The target is methylated-DNA--[protein]-cysteine S-methyltransferase from Eubacteriales, a DNA repair enzyme, though our sequence may cover just one domain. The site is a patch of helix and loop where hydrophobic side chains lie among charged ones.

Here is the target: MIYSTIASQWGQLIACIDSEDRLVGLWFENQKYFPQIPKEAVWVNCHDPNTTGTLRALLEQLTAYESGSLRHFDLKLAPQGTAFRKLIWDLLLEVPFGETLTYGELGRLAAIRLDRESMSAQAVGGAVGHNPISIVIPCHRVIGASGSLTGYAGGLDKKSALLSHEDLSNPTS

And here is our starting minibinder, 71 residues long: DETVEDFIEKLKARPKSYFEGFEEEMREEGSKYSPGERKERYEEMLRQMPRALIVDLIMFLMFRARREARQ

In silico complex, binder last:
Amino acid sequence: MIYSTIASQWGQLIACIDSEDRLVGLWFENQKYFPQIPKEAVWVNCHDPNTTGTLRALLEQLTAYESGSLRHFDLKLAPQGTAFRKLIWDLLLEVPFGETLTYGELGRLAAIRLDRESMSAQAVGGAVGHNPISIVIPCHRVIGASGSLTGYAGGLDKKSALLSHEDLSNPTS
Amino acid sequence: DETVEDFIEKLKARPKSYFEGFEEEMREEGSKYSPGERKERYEEMLRQMPRALIVDLIMFLMFRARREARQ
Repeated sequence: MIYSTIASQWGQLIACIDSEDRLVGLWFENQKYFPQIPKEAVWVNCHDPNTTGTLRALLEQLTAYESGSLRHFDLKLAPQGTAFRKLIWDLLLEVPFGETLTYGELGRLAAIRLDRESMSAQAVGGAVGHNPISIVIPCHRVIGASGSLTGYAGGLDKKSALLSHEDLSNPTS
Repeated sequence: DETVEDFIEKLKARPKSYFEGFEEEMREEGSKYSPGERKERYEEMLRQMPRALIVDLIMFLMFRARREARQ
């Protein structure tokens, strides 16, 4: 595992890349469910020209996302979690830039995907909240039925800022 | 307007063309595993495929409809 700090307009991010050059984590500093980083962790500078391909691609794509020019991340991802949580994160990856999905809608899609009649709202909410790859897996795009933000591991101010960013960068059709 | 079920029925009416590339990928994946592992992997993939396609279709139509409603 290698780690790197990436600055963003919404705060400092910590990236984690595995030995297969896959993004396994992207966390806001001090967010809920922030992982324990080993004392012997290898830290790299994301601006070093010898940096791994995924870390370089992440930096470039985050910069483009911040400018409003990138609407879809194209990165090698390996989020760690239960099979159910990975299913939820796969569904979230299909929510387009500037769009939102309610927790209820997400739960119904997951239920269909698993051939079940319904899905626990608490299980869905838990999976969304434990997203290990902030921004890239777009859990900020999941909202309550009335449009309420309800929760975000990085805090509601960051969720609101990300949604506003995507709305302002999304040309009115 | 075409419903989700209408679109799924159209996909079912084209089983050979739908699976042409998929069968090649399954054969390549199968060569990586023992005979027993290959069978279990194929069965799991087949069981999940209709649900995954249904979900992909629902999401595609839902967000397309939302985009059109904003115009």

All the structures, and every verdict on binding, come from computer predictions rather than measurements.

The binder starts out docked through its second helix. At one end, its R51, A52, I54, V55 and I58 gather around the target's helical L109, I112 and R113. Its M59, M62 and F63 continue toward the target's loop residues V95, P96 and L101, and its R66 and R70 meet the target's glutamates. Each round is compared with the best design so far, which we call the reference.

We begin with the binder replacements Q48E and M59K, which are predicted to be very harmful. Q48 has no lasting contact, but M59 rests against the target's E94 and L109. The variant has no reliable docked position. Lysine might seem a good partner for E94, yet it may bring a charge too close to the leucine.

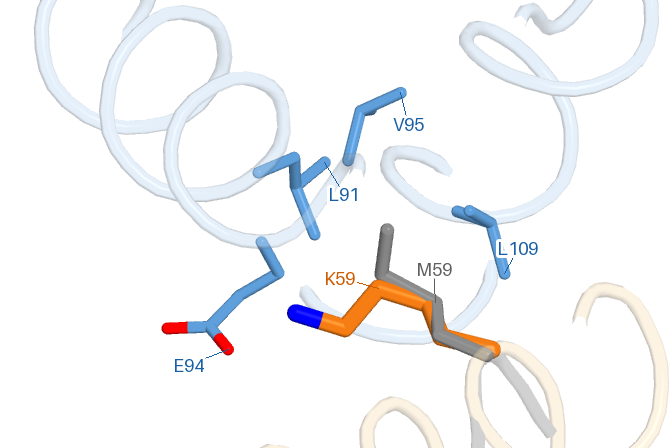
Binder replacement M59K is shown near target L91, E94, V95 and L109, with the old side chain gray, the new one orange and target residues blue. Only one of the repeated predictions is pictured each time, with dashes for its possible hydrogen bonds; only those that persist from model to model count as bonds in the text.

Round two tries A52R and R66E, and the pair is predicted to be harmful. The binder's A52 sits against target R113, while its R66 forms a salt bridge with E105 and a hydrogen bond to the T100 backbone. The docking becomes uncertain. Both replacements would bring like charges together, so either could be responsible.

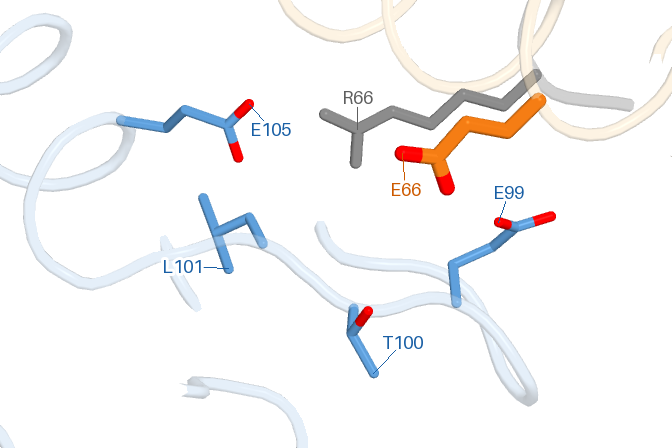
Binder R66E is shown with target E99, T100, L101 and E105.

Q48N with I54M, in round three, is predicted to be harmless, with no real gain. Position 48 stays out of steady contact, and methionine leans on target I112 as isoleucine did, one hydrophobic side chain standing in for another. Binder R51 slips away from target D115. We keep the starting design.

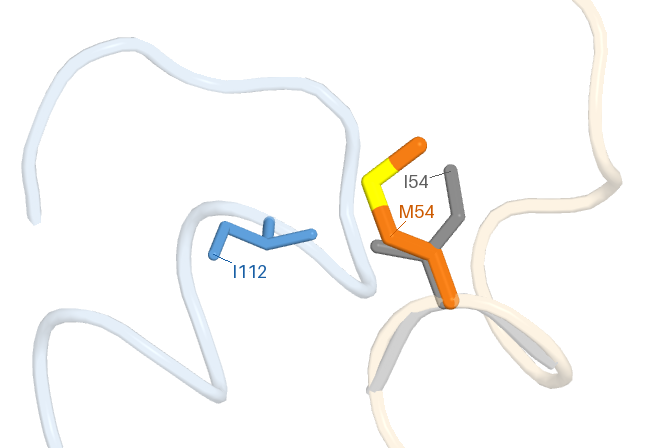
Binder I54M is shown beside target I112.

Round four brings R51Y and R70Y, predicted to be severely harmful. In the reference, R51 lies against the target's I112, R113 and D115, and R70 pairs with its E99. With the tyrosines, no dependable complex emerges. Removing positive charge near an acidic residue at both ends of the interface is a plausible cause.

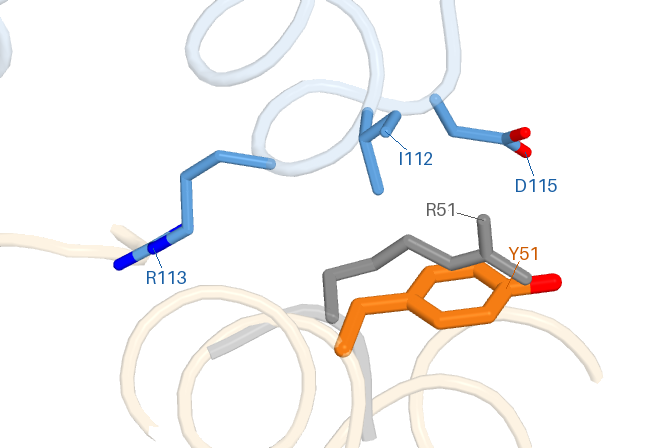
Binder R51Y is shown with target I112, R113 and D115.

Next come R51N and M62W, which are predicted to be harmful. Asparagine has less reach than the arginine it replaces, and tryptophan is much bulkier than the methionine resting on target L101. The placement is too uncertain to tell us which matters.

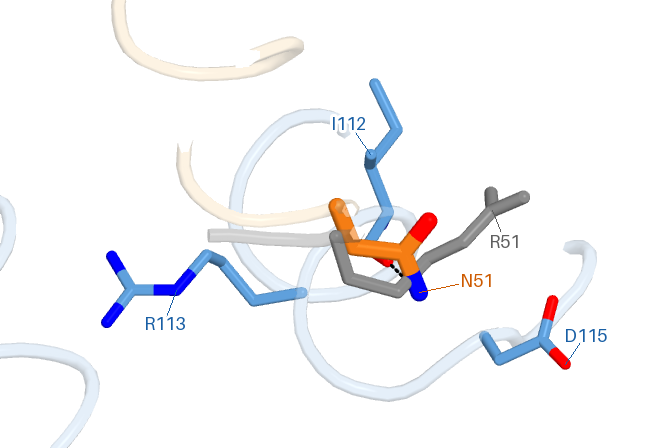
Binder R51N is shown with target I112, R113 and D115.

In round six, A52L with R67S is predicted to be harmful. Leucine touches target R113 just as alanine did, and serine, like the arginine before it, only grazes E99. The contacts do not explain this loss.

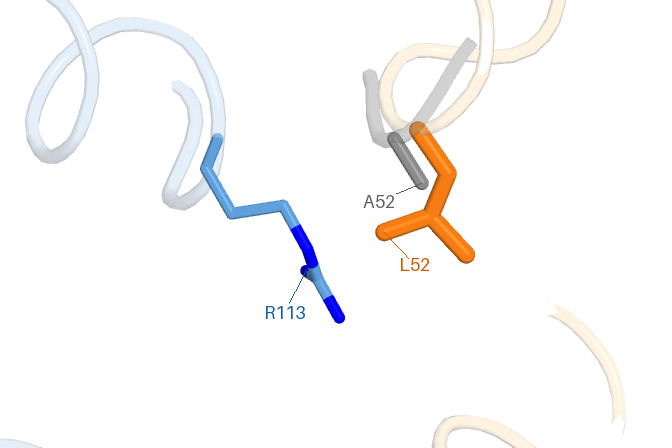
Binder A52L is shown beside target R113.

For M62I and R66K, in round seven, the prediction is a harmless exchange with no advantage. Lysine keeps the positive charge, the salt bridge to target E105 and the hydrogen bond to the T100 backbone. The shorter, branched isoleucine merely brushes L101 and E105, but binder F63 now reaches L101, perhaps making up the difference. The reference stays.

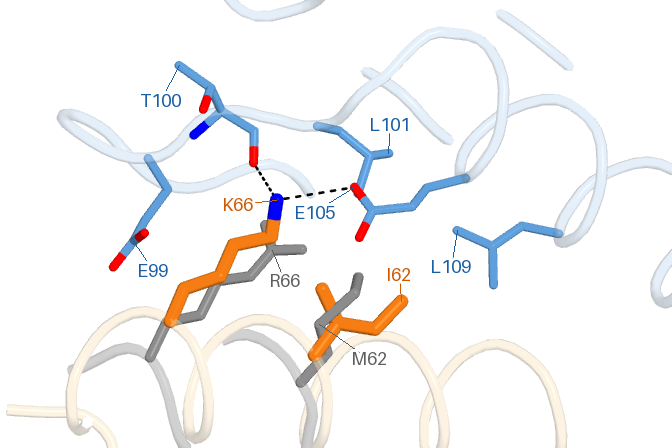
Binder R66K and M62I are shown with target E99, T100, L101, E105 and L109.

Round eight pairs R51A with R70H and is predicted to be harmful. Alanine still touches target R113, but no longer I112 or D115. Histidine, shorter than arginine and mostly uncharged, gives up the E99 salt bridge for a faint touch on target T172. Both ends of the helix seem to lose some grip.

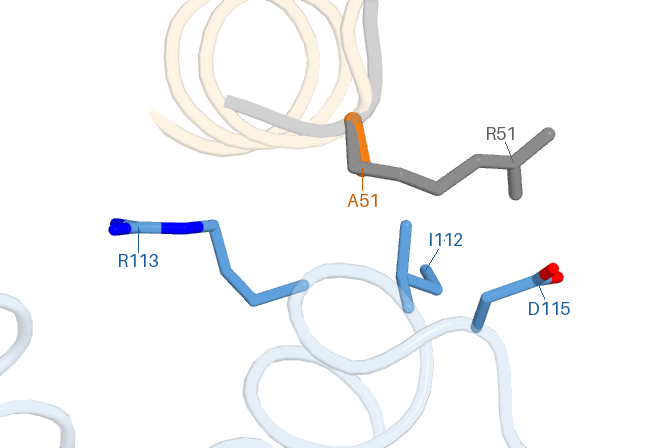
Binder R51A is shown with target I112, R113 and D115.

A52R and M59V follow, and they are predicted to be harmful. Arginine would again face target R113, while valine may be too short to span E94 and L109 as methionine does. Without a trustworthy docked structure, both explanations remain guesses.

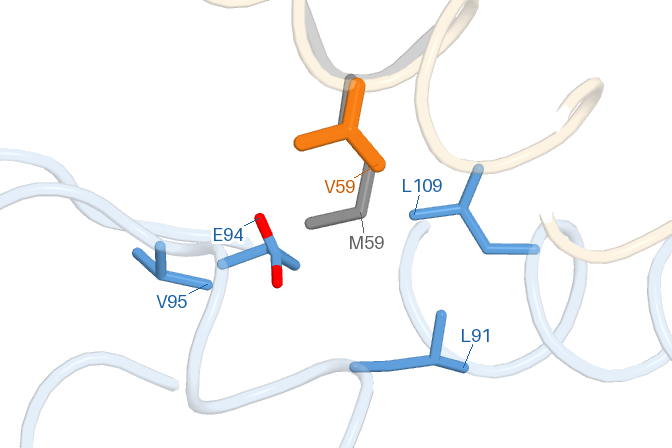
Binder M59V is shown with target L91, E94, V95 and L109.

Round ten, M59Y with R67K, is predicted to be harmful, and the binder finds no settled position. Lysine preserves the charge of a residue that hardly meets target E99, so suspicion falls on the rigid ring at 59. A charged, a short and an aromatic residue have now fared poorly there, which suggests that a flexible hydrophobic chain suits the space by L109.

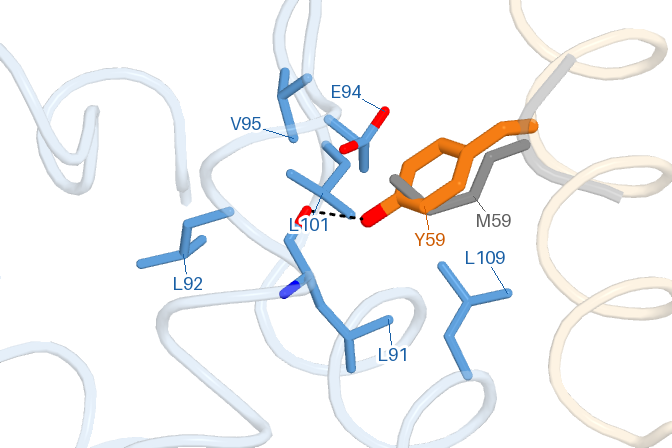
Binder M59Y is shown with target L91, L92, E94, V95, L101 and L109.

In round eleven, E43K with R66K is predicted to be helpful. Position 43 has no steady target contact before or after. K66 holds the salt bridge to target E105 but lets go of the T100 backbone. Around it, binder M62 moves from L101 to E105, F63 picks up L101, and R67 forms a salt bridge with E99. R66K brought no gain alongside M62I, so retaining methionine may matter, as may the added positive charge at 43. Both replacements carry forward into the new reference.

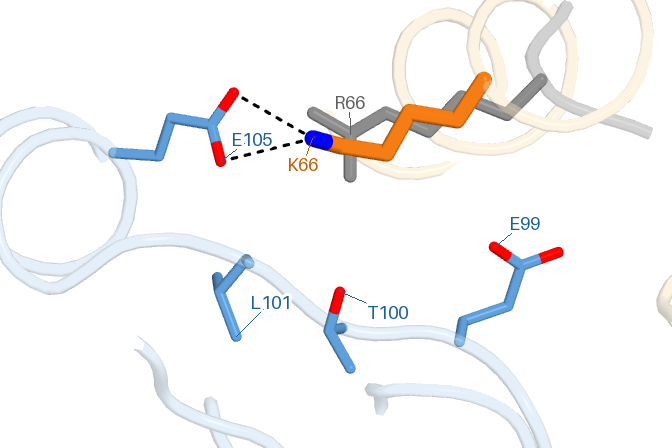
Binder R66K is shown with target E99, T100, L101 and E105.

Round twelve tests R51I and F63W, predicted to be highly harmful. R51 now lies against target R113 and D115, and F63 nestles among V95, P96, E99 and L101. The variant cannot be placed with confidence. Tryptophan may overfill that loop surface, and isoleucine offers no charge to complement D115.

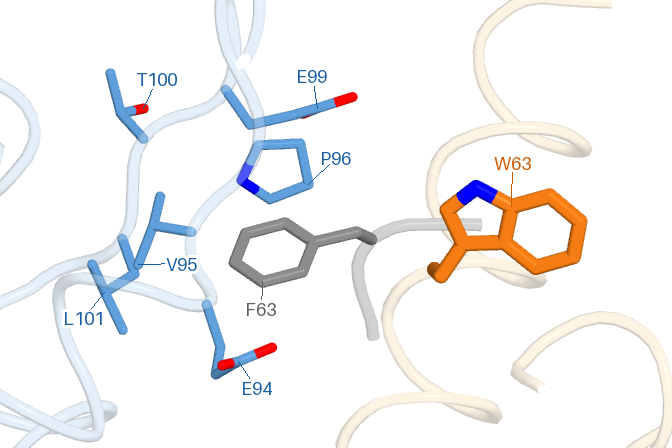
Binder F63W, with the variant overlaid on the reference pose, is shown with target E94, V95, P96, E99, T100 and L101.

I54M with F63N, in round thirteen, is predicted to be very harmful, and the docking is unresolved. I54 only skims target I112 in this reference, and methionine was tolerated there earlier. That points toward F63N, whose small polar amide would poorly replace a ring against the target's valine, proline and leucine.

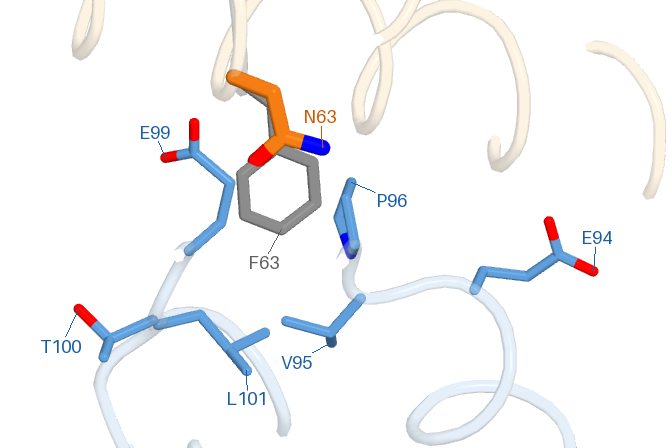
Binder F63N is shown with target E94, V95, P96, E99, T100 and L101.

Round fourteen makes E24Q in the first helix and P50M in the second, and together they are predicted to be very helpful. Neither position holds a steady target contact, before or after. The changes appear elsewhere: binder Y18 gains a hydrogen bond to target R113, and binder R51 gains one to that residue's backbone. Binder R14 also approaches R113, despite their like charges. Removing a proline could let the helix settle differently, but we cannot separate that from removing the charge at 24. This design becomes the reference.

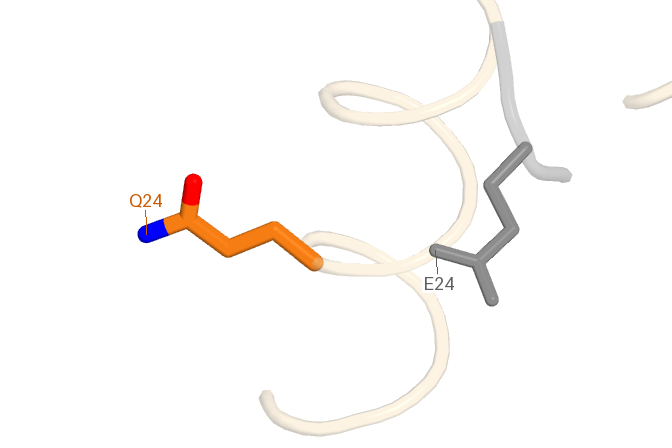
Binder E24Q is shown with the E24 design overlaid on the variant's pose, and no target residue is near enough to draw.

Y18W and V55F, in round fifteen, are predicted to be strongly harmful. Tryptophan lacks tyrosine's hydroxyl, and the hydrogen bond to target R113 disappears. Phenylalanine keeps valine's partners, L109, I112 and R113, and adds L91, while binder I58 and M62 gain hydrophobic contacts. Yet binder K10 loses a salt bridge with target E94, and R51 stops resting on R113. The larger ring may shift the binder, with the extra packing failing to repay the lost polar contacts.

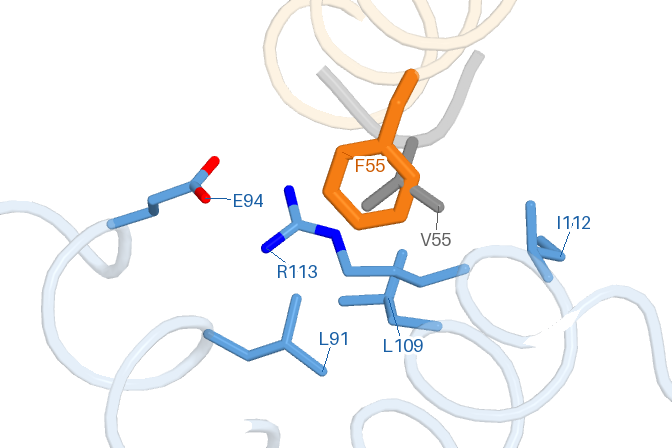
Binder V55F is shown with target L91, E94, L109, I112 and R113.

Round sixteen combines Y18T and R51W, which are predicted to be harmful. Threonine has a hydroxyl but much less reach, and it makes no steady contact. Tryptophan covers target I112, R113 and D115 without arginine's hydrogen bond to the R113 backbone, and binder V55 loses L109. Covering this surface seems a poor substitute for hydrogen bonding to it.

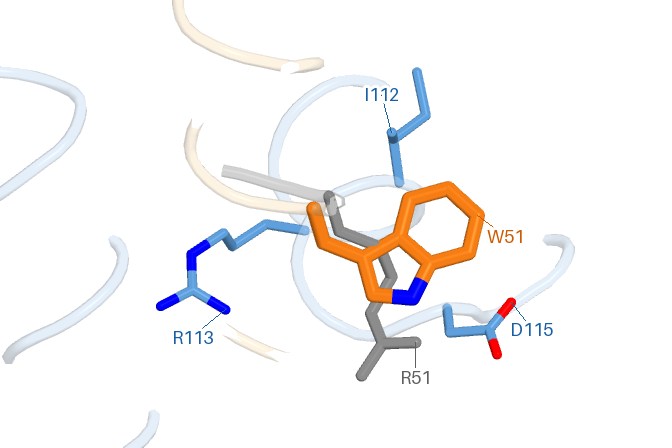
Binder R51W is shown with target I112, R113 and D115.

The best design overall is the one from round fourteen, carrying E24Q, E43K, P50M and R66K. It has a confidently modelled interface and is predicted to bind far better than the start.

Its sequence is: DETVEDFIEKLKARPKSYFEGFEQEMREEGSKYSPGERKERYKEMLRQMMRALIVDLIMFLMFRAKREARQ

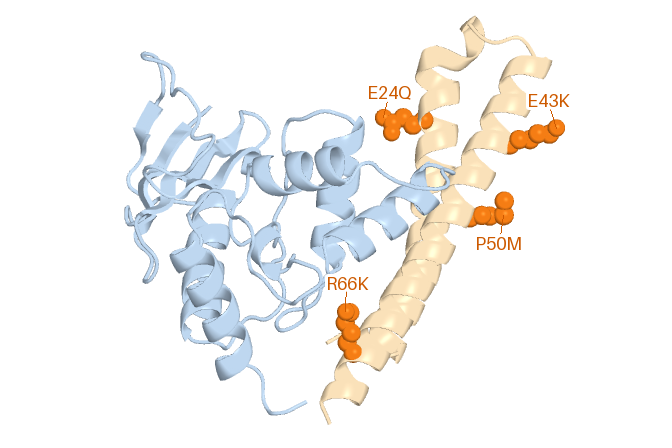
The final complex is shown with the target pale blue, the binder pale orange and side chains that differ from the start as orange spheres.

So what does this target want? Bearing in mind that replacements always came in pairs, the predictions favor a helix with a closely fitted hydrophobic face. That means a small A52 against target R113, aliphatic V55 and I58 on L109, a flexible M59 between E94 and L109, and the F63 ring on V95, P96 and L101.

Around that face, they favor positive binder residues opposite the target's glutamates: K10 at E94, K66 at E105, and R67 and R70 at E99. At target R113, they favor hydrogen bonds from the binder's Y18 and R51. Positions without direct contact also deserve attention, since the largest predicted gain comes from E24Q with P50M. They disfavor larger rings at 55, 59 and 63, a charge at 59, an acid facing E105, growth at 52, and giving up the arginine at 51.